# What Does This Surface Ask of a Binder?

The surface to be covered is mostly greasy, with some charge. Part of it is a helix near the start of the target's chain, which offers aromatic and aliphatic side chains. Beside it lie strands that add a proline, a tryptophan and several basic residues. The target is a DUF721 domain-containing protein from Comamonadaceae, and the binder is an 86-residue minibinder.

Target sequence: MEAPYLAHFAERIGISNSLRIAIDDVLPIGIRAYVKAGPWDEGNWCLLAENNSVAAKLRQLQPTLEAHLRTKGWDIKSTRIKVVKTDNA

Starting binder sequence: SSPMEQVEDIYRDTVENTKKDKPKDAAARLKREIKELKRILRKHGGKMPEAERKIIEDLILQKMGLREEYKEEAREEAAATGEPPQ

Modelled complex:
Amino acid sequence: MEAPYLAHFAERIGISNSLRIAIDDVLPIGIRAYVKAGPWDEGNWCLLAENNSVAAKLRQLQPTLEAHLRTKGWDIKSTRIKVVKTDNA
Amino acid sequence: SSPMEQVEDIYRDTVENTKKDKPKDAAARLKREIKELKRILRKHGGKMPEAERKIIEDLILQKMGLREEYKEEAREEAAATGEPPQ
């Protein structure tokens, strides 16, 4: 079975996952499980926070996260934080 | 069609239509796509290879993030055009 759109966009998902790995050292241990890789588009990266408390911490860290990524050679134009709550089924 | 073909079609629609849709319509489309992807995992997730399941899980997270962005844009557009009638 062929999946050309998934194959085409695997790179973008992979970039977002690589960015999430790259910032792991900068994130406090207590919030790492609640921070997920979000959309990547032309240097603009979205971080997903599981709740508002984690999002607030991420917003405080954004300058540090961006500087860290740029030091590692990533072409980051911006980061943004969105709260994405998982509904319990 | 197979579960991964259904996923491919959903991902194609997001890529091709999200840039063209108004924010409110894009958010609504993403909500439906997320529900469909979650349904596919519910029906087939226990039988599919872990690599395929992870692809769908990652795609759901990406779409959830995009949806929140379009919801915010929709609120901003409504605020910008919500001035009292002259």
């Amino acid at each position: 079975m062929e999946a050309p759109y998934l194959a085409h966009f695997a790179e973008r998902i992979g970039i977002s996952n690589s960015l999430r790995i790259a910032i792991d050292d900068v994130l406090p241990i207590g919030i790492r499980a609640y921070v997920k890789a979000g959309p990547w588009d032309e240097g603009n990266w979205c971080l997903l926070a599981e709740n508002n408390s984690v999002a607030a911490k991420l917003r405080q860290l954004q300058p540090t996260l961006e500087a860290h990524l740029r030091t590692k050679g990533w072409d980051i134009k911006s980061t943004r934080i969105k709260v994405v709550k998982t509904d319990n089924a | 069609s197979s579960p991964m073909e259904q996923v491919e079609d959903i991902y194609r629609d997001t890529v091709e239509n999200t840039k063209k849709d108004k924010p409110k319509d894009a958010a609504a489309r993403l909500k439906r796509e997320i529900k469909e992807l979650k349904r596919i995992l519910r029906k087939h997730g226990g039988k599919m290879p872990e690599a395929e399941r992870k692809i769908i899980e990652d795609l759901i997270l990406q779409k959830m993030g995009l949806r929140e962005e379009y919801k915010e844009e929709a609120r901003e557009e409504a605020a910008a055009t919500g001035e009292p009638p002259q």

Every structure and every binding outcome here comes from computation, not from an experiment, so each is a prediction.

Two of the binder's helices do most of the touching. Helix 1 lies against the target's first residues and its helix, around Tyr5, Leu6 and Phe9. Helix 3 reaches Ile13 and the strands, including Pro39, Leu48, Arg80 and Lys82. Each design below is compared with the current lead, which at first is the starting binder. A design that scores above the lead replaces it; otherwise its mutations are dropped.

## 1. Valine in place of Arg12, glutamine in place of Leu66

Problem: Helix 1 exchanges a long, charged side chain for a short greasy one, while helix 3 exchanges a greasy one for a polar one. Does the pair help?

Solution: Predicted binding is weaker, and the starting binder stays the lead. Arg12 packs against the target's Tyr5, and Val12 still does. Leu66 packs against the target's Pro39, a contact Gln66 all but loses. Nearby, the binder's Glu8 gives up its hydrogen bonds to the backbone of the target's Tyr5 and Leu6, while Asp58 gains one to Asn17. A polar side chain probably suits Pro39 less well than leucine, but the two mutations come together and the blame can't be divided.

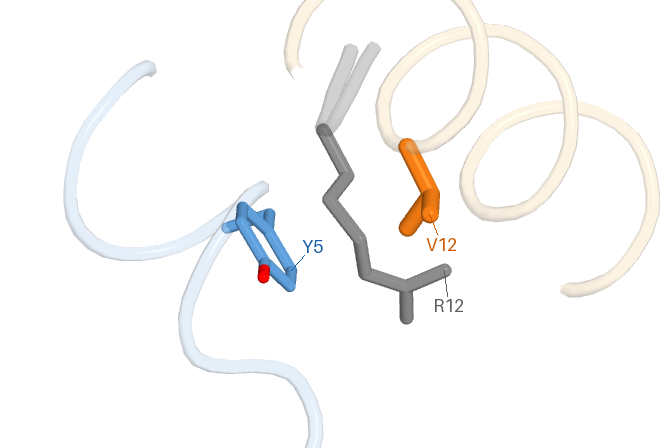
Valine in place of the binder's Arg12, near the target's Tyr5; the old side chain is gray, the new one orange and the target blue. Only one of the repeated predictions is pictured each time, with dashes for its possible hydrogen bonds; the discussion ignores those that don't recur across predictions.

## 2. Tyrosine in place of Gln62

Problem: Gln62 sits on helix 3, where the binder meets both the target's helix and its strands. What happens when a polar side chain becomes a large aromatic one?

Solution: Predicted affinity rises, and this design becomes the current lead. Gln62 packs on the target's Ile13, Gly38 and Pro39 and hydrogen-bonds to the backbone of Gly38. Tyr62 keeps all three packing contacts, adds Phe9 and Arg12, and hydrogen-bonds to the backbone of Trp40 instead. The likely reason is size: a broad ring can cover more of this mostly greasy patch while its hydroxyl still serves a polar contact.

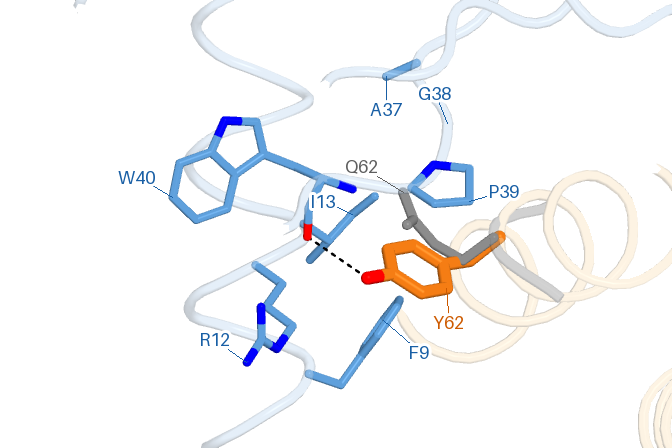
Tyrosine in place of the binder's Gln62, with the target's Phe9, Arg12, Ile13, Ala37, Gly38, Pro39 and Trp40.

## 3. Alanine in place of Glu5, phenylalanine in place of Tyr62

Problem: Phenylalanine keeps the ring of Tyr62 but drops its hydroxyl. At the same time, Glu5 on helix 1 is cut back to alanine. Can the lead spare both?

Solution: This design scores below the lead, which stays. Phe62 still packs on the target's Phe9, Arg12, Ile13 and Pro39, but loses Gly38 and the hydrogen bond to the backbone of Trp40. Ala5 no longer holds the contact Glu5 makes with the target's Met1. The missing hydroxyl may well matter, since phenylalanine can't replace that hydrogen bond, yet the change at position 5 keeps the case open.

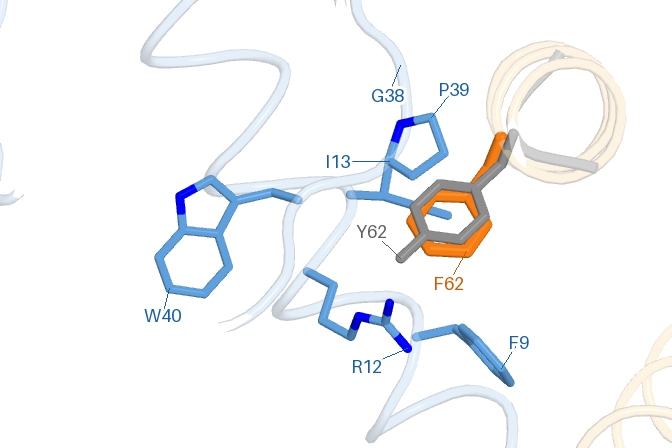
Phenylalanine in place of the binder's Tyr62, with the target's Phe9, Arg12, Ile13, Gly38, Pro39 and Trp40.

## 4. Phenylalanine in place of Tyr11, proline in place of Ile55

Problem: Tyr11 on helix 1 loses only its hydroxyl. Ile55 on helix 3 becomes proline, a residue that often disturbs helices. How does the pair fare?

Solution: Predicted affinity is about unchanged, so the mutations are not carried forward. Tyr11 packs on the target's Tyr5, His8 and Phe9 and hydrogen-bonds to His8; Phe11 keeps only Tyr5. Ile55 has little contact to lose. Elsewhere Val7 gains Tyr5, Glu8 gains Pro4 and Val15 gains His8, while Arg12 lets go of Tyr5. These gains may offset the losses, though the pairing hides what each mutation does alone.

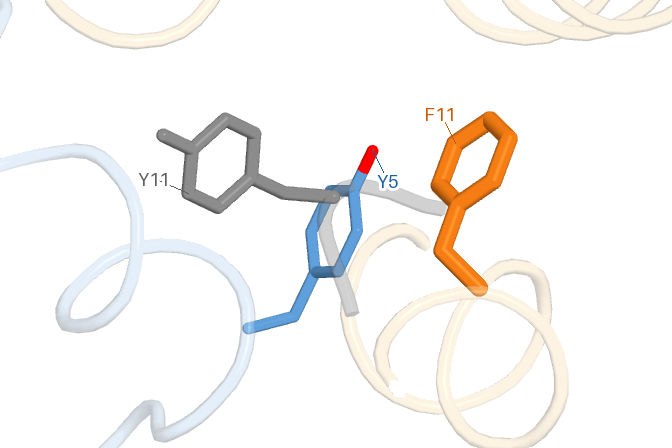
Phenylalanine in place of the binder's Tyr11, near the target's Tyr5, with the old binder laid onto the new pose.

## 5. Leucine in place of Glu8

Problem: Glu8 lies on helix 1, facing the first turns of the target's chain. Much of that area is greasy, so would a greasy side chain do better?

Solution: No, predicted affinity falls and the lead stands. Glu8 packs on the target's Ala3, Tyr5 and Leu6, and its side chain hydrogen-bonds to the backbone of Tyr5 and Leu6. Leu8 keeps only the packing on Leu6. Leucine has no polar group with which to make those hydrogen bonds, and that probably accounts for the drop.

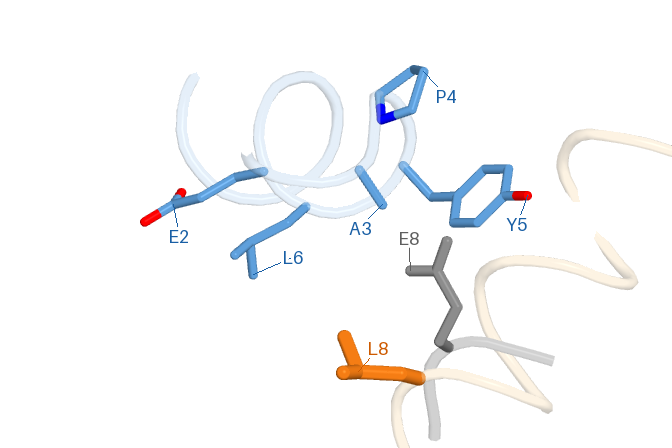
Leucine in place of the binder's Glu8, with the target's Glu2, Ala3, Pro4, Tyr5 and Leu6.

## 6. Glutamine in place of Glu5, arginine in place of Tyr62

Problem: Arginine is long, like tyrosine, but flexible and charged. It enters at position 62 while Glu5 loses its charge to glutamine. Will the interface accept them?

Solution: The pair is predicted to be badly damaging, and the lead is kept. Tyr62 had been packing on five target residues, from Phe9 to Pro39, and Glu5 on Met1. For the new design the modelled placement is too uncertain to read contacts from, so they can't explain the result. A positive charge on a greasy patch is a plausible culprit, but the two mutations aren't separated.

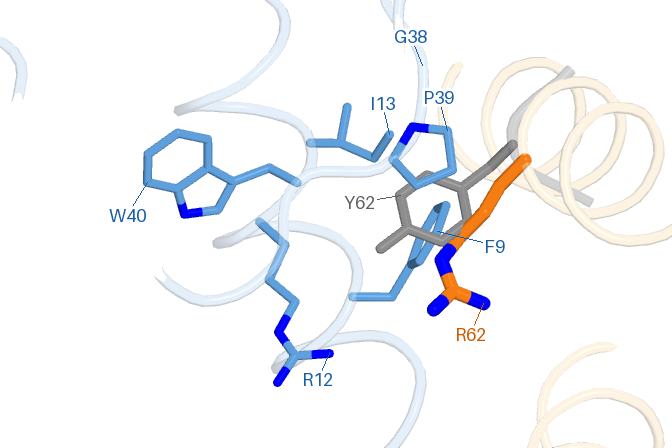
Arginine in place of the binder's Tyr62, with the target's Phe9, Arg12, Ile13, Gly38, Pro39 and Trp40.

## 7. Leucine in place of Tyr62

Problem: Now position 62 changes alone. Leucine is greasy but smaller than tyrosine and has no ring. Is greasiness enough?

Solution: It is not; predicted binding is far weaker and Tyr62 remains. Leu62 holds on to the target's Phe9 and Pro39 but loses Arg12, Ile13, Gly38 and the hydrogen bond to the backbone of Trp40. The binder's Tyr11 also loses His8, while Val7 picks up Leu6. The smaller side chain, with no hydroxyl, presumably can't cover what tyrosine covers.

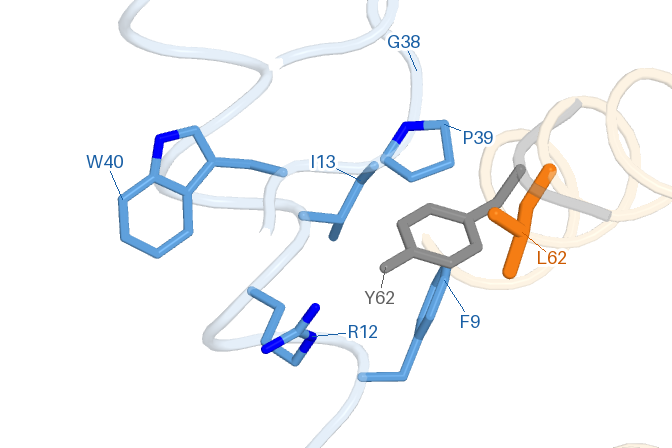
Leucine in place of the binder's Tyr62, with the target's Phe9, Arg12, Ile13, Gly38, Pro39 and Trp40.

## 8. Glutamine in place of Glu8

Problem: Glutamine has nearly the shape of glutamate and is still polar, but carries no charge. Does position 8 need the charge?

Solution: Predicted affinity is probably lower, though with less certainty than a clear loss, and the lead is unchanged. Gln8 still packs on the target's Ala3 and Leu6. It loses the packing on Tyr5 and both hydrogen bonds to the backbone of Tyr5 and Leu6. The negative charge may strengthen those hydrogen bonds, which would make glutamine a poorer stand-in despite its similar size.

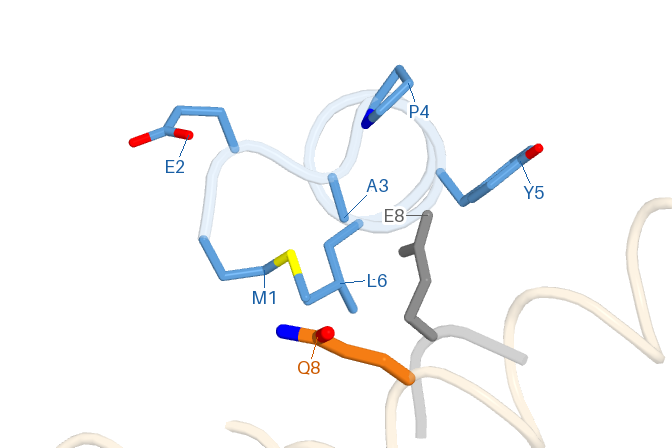
Glutamine in place of the binder's Glu8, with the target's Met1, Glu2, Ala3, Pro4, Tyr5 and Leu6.

## 9. Glutamine in place of Glu68

Problem: Glu68 is on helix 3, beside the target's basic strand residues. What if its charge is removed and its size kept?

Solution: This design scores below the lead and is set aside. Yet Gln68 packs on the target's Lys82 just as Glu68 does, and Val7 and Glu72 even gain contacts, with Leu6 and Lys82. The contacts therefore don't explain the fall. Losing a negative charge near a lysine is an obvious suspect, but no more than that.

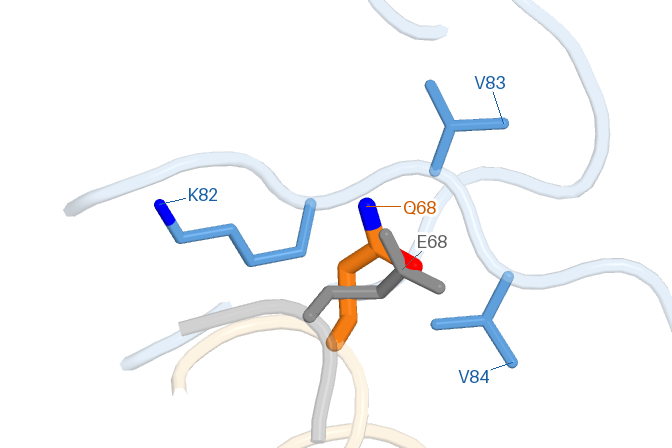
Glutamine in place of the binder's Glu68, with the target's Lys82, Val83 and Val84.

## 10. Isoleucine in place of Arg12

Problem: Position 12 on helix 1 changes by itself here, from long and charged to greasy and branched. Can isoleucine fill in?

Solution: Predicted binding is weaker, so Arg12 stays. Arg12 packs on the target's Tyr5, and Ile12 makes no lasting contact. Glu8 loses its hydrogen bond to the backbone of Tyr5, and Tyr11 loses His8. Isoleucine is shorter and uncharged, which may be why it fails to replace arginine beside Tyr5.

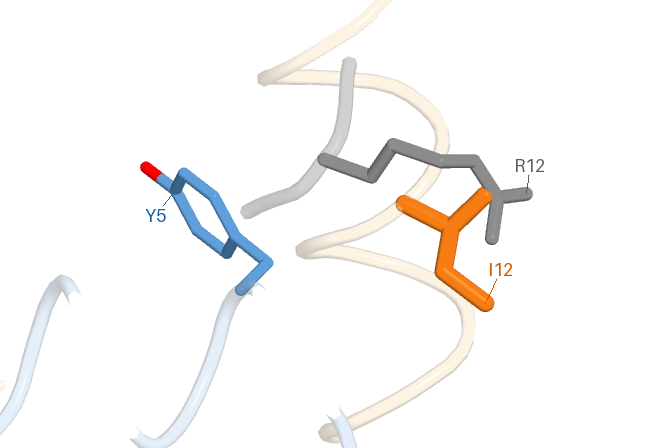
Isoleucine in place of the binder's Arg12, near the target's Tyr5.

## 11. Phenylalanine in place of Lys63, alanine in place of Glu77

Problem: Both residues are on helix 3, and neither touches the target steadily. Can mutations there matter at all?

Solution: The pair is predicted to be advantageous, and it joins Tyr62 in the new current lead. Neither Phe63 nor Ala77 gains a steady contact in this model. Val7 gains the target's Leu6, while Tyr11 loses His8, Val15 loses Tyr5 and Tyr62 loses Arg12. The contacts leave the improvement unexplained, and neither mutation can claim it alone.

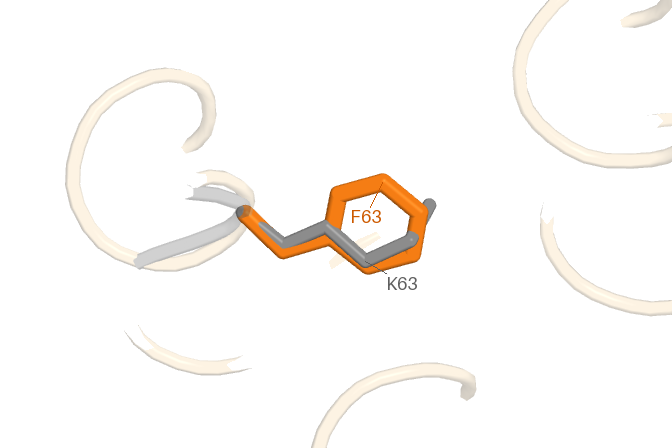
Phenylalanine in place of the binder's Lys63, where no target residue is close enough to be drawn.

## 12. Aspartate in place of Glu5, phenylalanine in place of Tyr62

Problem: Phenylalanine returns to position 62 in the new lead, this time with a shorter acid at position 5. Does the milder partner rescue it?

Solution: It does not; predicted affinity falls and the lead is kept. Phe62 packs on the target's Phe9, Arg12 and Pro39, but gives up Ile13, Gly38 and the hydrogen bond to the backbone of Trp40. Asp5 hardly reaches Met1. Losing the hydroxyl again looks costly, though position 5 has changed as well.

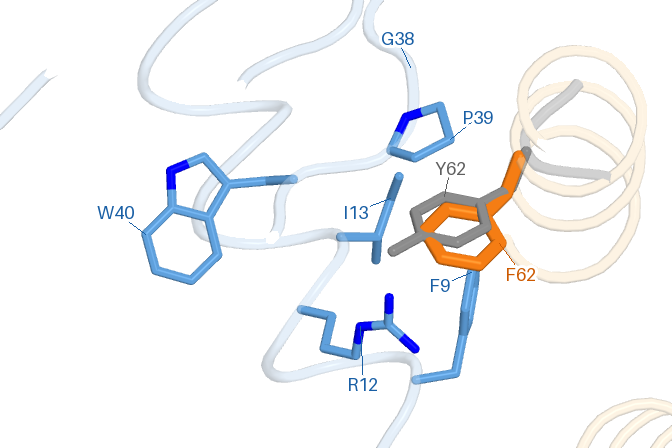
Phenylalanine in place of the binder's Tyr62, with the target's Phe9, Arg12, Ile13, Gly38, Pro39 and Trp40.

## 13. Alanine in place of Tyr11

Problem: On helix 1, a large aromatic side chain facing the target is cut to a single methyl group. What should that cost?

Solution: Nothing, it seems: predicted affinity rises, and Ala11 enters the current lead. Ala11 still packs on the target's Tyr5 and Phe9, as Tyr11 does. Thr14 gains Phe9, and Val15 gains Tyr5 and His8, while Glu8 loses Leu6 and Asp58 loses Phe9. The smaller side chain may make room for its neighbours to settle closer.

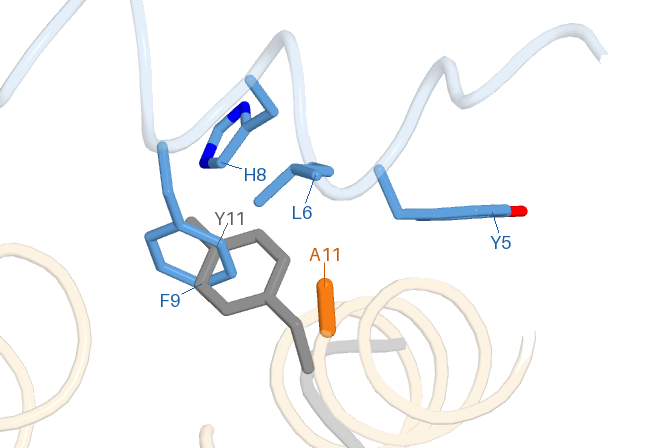
Alanine in place of the binder's Tyr11, with the target's Tyr5, Leu6, His8 and Phe9.

## 14. Lysine in place of Tyr62

Problem: Lysine is long and flexible, with a charge at its tip. Can it do the ring's work at position 62?

Solution: Predicted affinity is far lower, and Tyr62 stays. Lys62 packs only on the target's Ile13 and Pro39, losing Phe9, Arg12, Gly38 and the hydrogen bond to the backbone of Trp40. Asp58 gains a hydrogen bond to Asn17, but Val15 loses His8. A charged, ringless chain is probably a poor match for the greasy part of this patch.

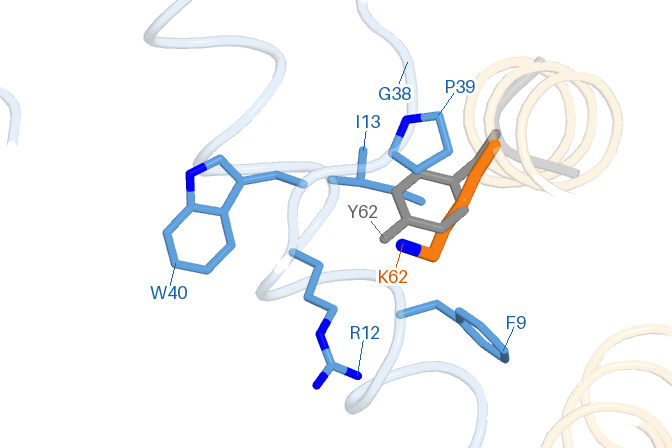
Lysine in place of the binder's Tyr62, with the target's Phe9, Arg12, Ile13, Gly38, Pro39 and Trp40.

## 15. Arginine in place of Lys38

Problem: Lys38, on helix 2, forms a salt bridge with the target's Asp87. Arginine carries the same charge. Is the swap neutral?

Solution: It is predicted to be tolerated, with affinity about level, so the lead keeps Lys38. Arg38 makes no steady contact and the salt bridge disappears, while Glu69 gains packing on Pro39. This salt bridge probably contributes little to the prediction.

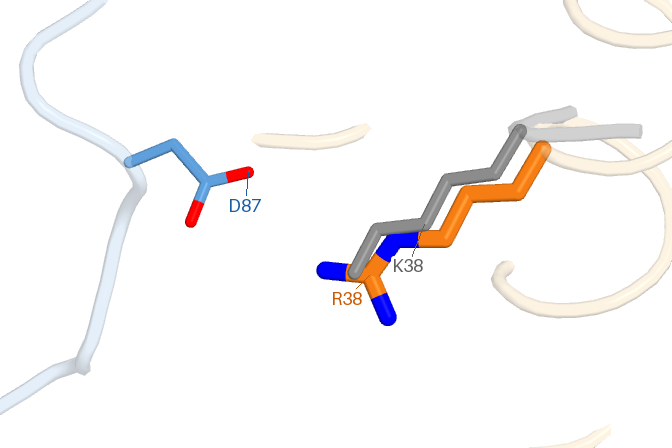
Arginine in place of the binder's Lys38, near the target's Asp87.

## 16. Leucine in place of Phe63

Problem: In the current lead, Phe63 on helix 3 packs on the target's Phe9. Does the position need a ring?

Solution: Apparently not, since predicted affinity barely moves; the lead retains Phe63. Leu63 also packs on Phe9. Both side chains are greasy, and that shared property may be enough here.

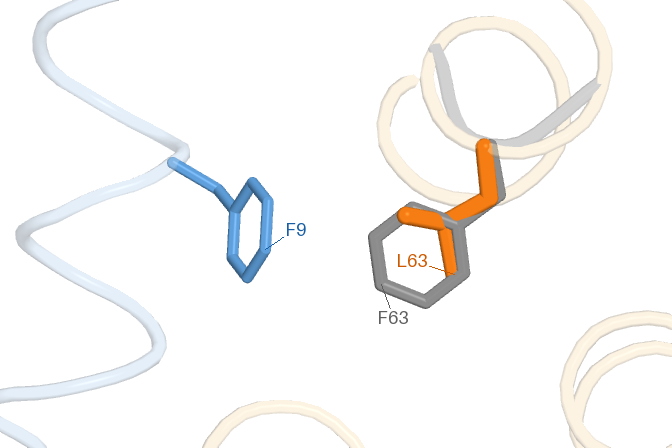
Leucine in place of the binder's Phe63, near the target's Phe9.

## 17. Isoleucine in place of Val7, aspartate in place of Arg12

Problem: Helix 1 gains a slightly larger greasy side chain at position 7 and a reversed charge at position 12. Which way does the balance tip?

Solution: Sharply downward: predicted binding is far weaker, and the lead stands. Ile7 still packs on the target's Leu6, and Asp12 on Tyr5. But Glu8 loses Ala3, its packing on Tyr5 and its hydrogen bond to that residue's backbone, despite gaining Leu6. The new negative charge close to Glu8 may disturb it, though the paired mutations prevent a firm verdict.

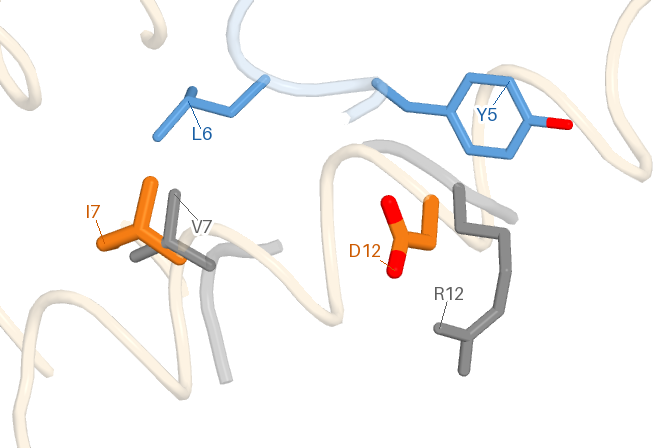
Aspartate in place of the binder's Arg12 and isoleucine in place of Val7, with the target's Tyr5 and Leu6.

## 18. Alanine in place of Glu68

Problem: Position 68 on helix 3 now loses both its charge and most of its length. Is more lost than with glutamine?

Solution: No, the mutation is predicted to be tolerated, with affinity about the same, and the lead keeps Glu68. Ala68 still packs on the target's Lys82. Since glutamine scored below an earlier lead, loss of charge alone can't explain both results, and the contacts don't settle the matter.

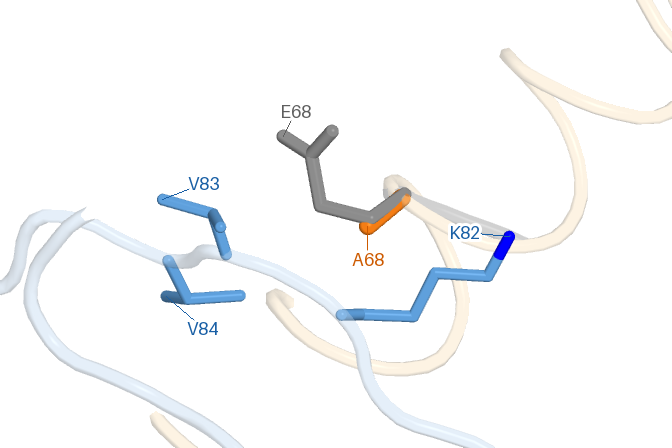
Alanine in place of the binder's Glu68, with the target's Lys82, Val83 and Val84.

## The best design

The overall best is the lead set by alanine at position 11. It carries Ala11, Tyr62, Phe63 and Ala77, and its predicted affinity is far higher than the starting binder's.

Final binder sequence: SSPMEQVEDIARDTVENTKKDKPKDAAARLKREIKELKRILRKHGGKMPEAERKIIEDLILYFMGLREEYKEEAREAAAATGEPPQ

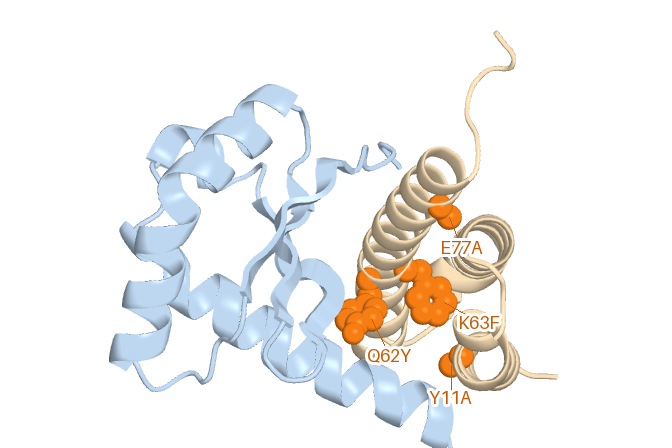
The whole final complex, with the target in pale blue, the binder in pale orange and the side chains that differ from the start as orange spheres.

## What this target wants from a binder

The predictions favor a tyrosine at position 62 above all. It spans the target's Phe9, Arg12, Ile13, Gly38 and Pro39 and hydrogen-bonds to the backbone of Trp40. Leucine and lysine each fare far worse there alone, as does arginine beside a second mutation. Phenylalanine loses less, but was only seen with changes at Glu5, so the value of the hydroxyl is likely rather than shown.

On helix 1, they favor glutamate at position 8, hydrogen-bonded to the backbone of Tyr5 and Leu6; leucine is worse and glutamine probably so. Arginine suits position 12, beside Tyr5. Isoleucine is worse there alone, and valine and aspartate were in losing pairs. Position 11 favors a small alanine over tyrosine.

Position 63 accepts phenylalanine or leucine, although the gain on leaving lysine came together with Ala77. Lys38 can become arginine at little predicted cost, and Glu68 can become alanine, though glutamine there remains a puzzle. What the predictions most advise against is placing a charged or ringless side chain at position 62, or giving up the hydrogen bonds of Glu8.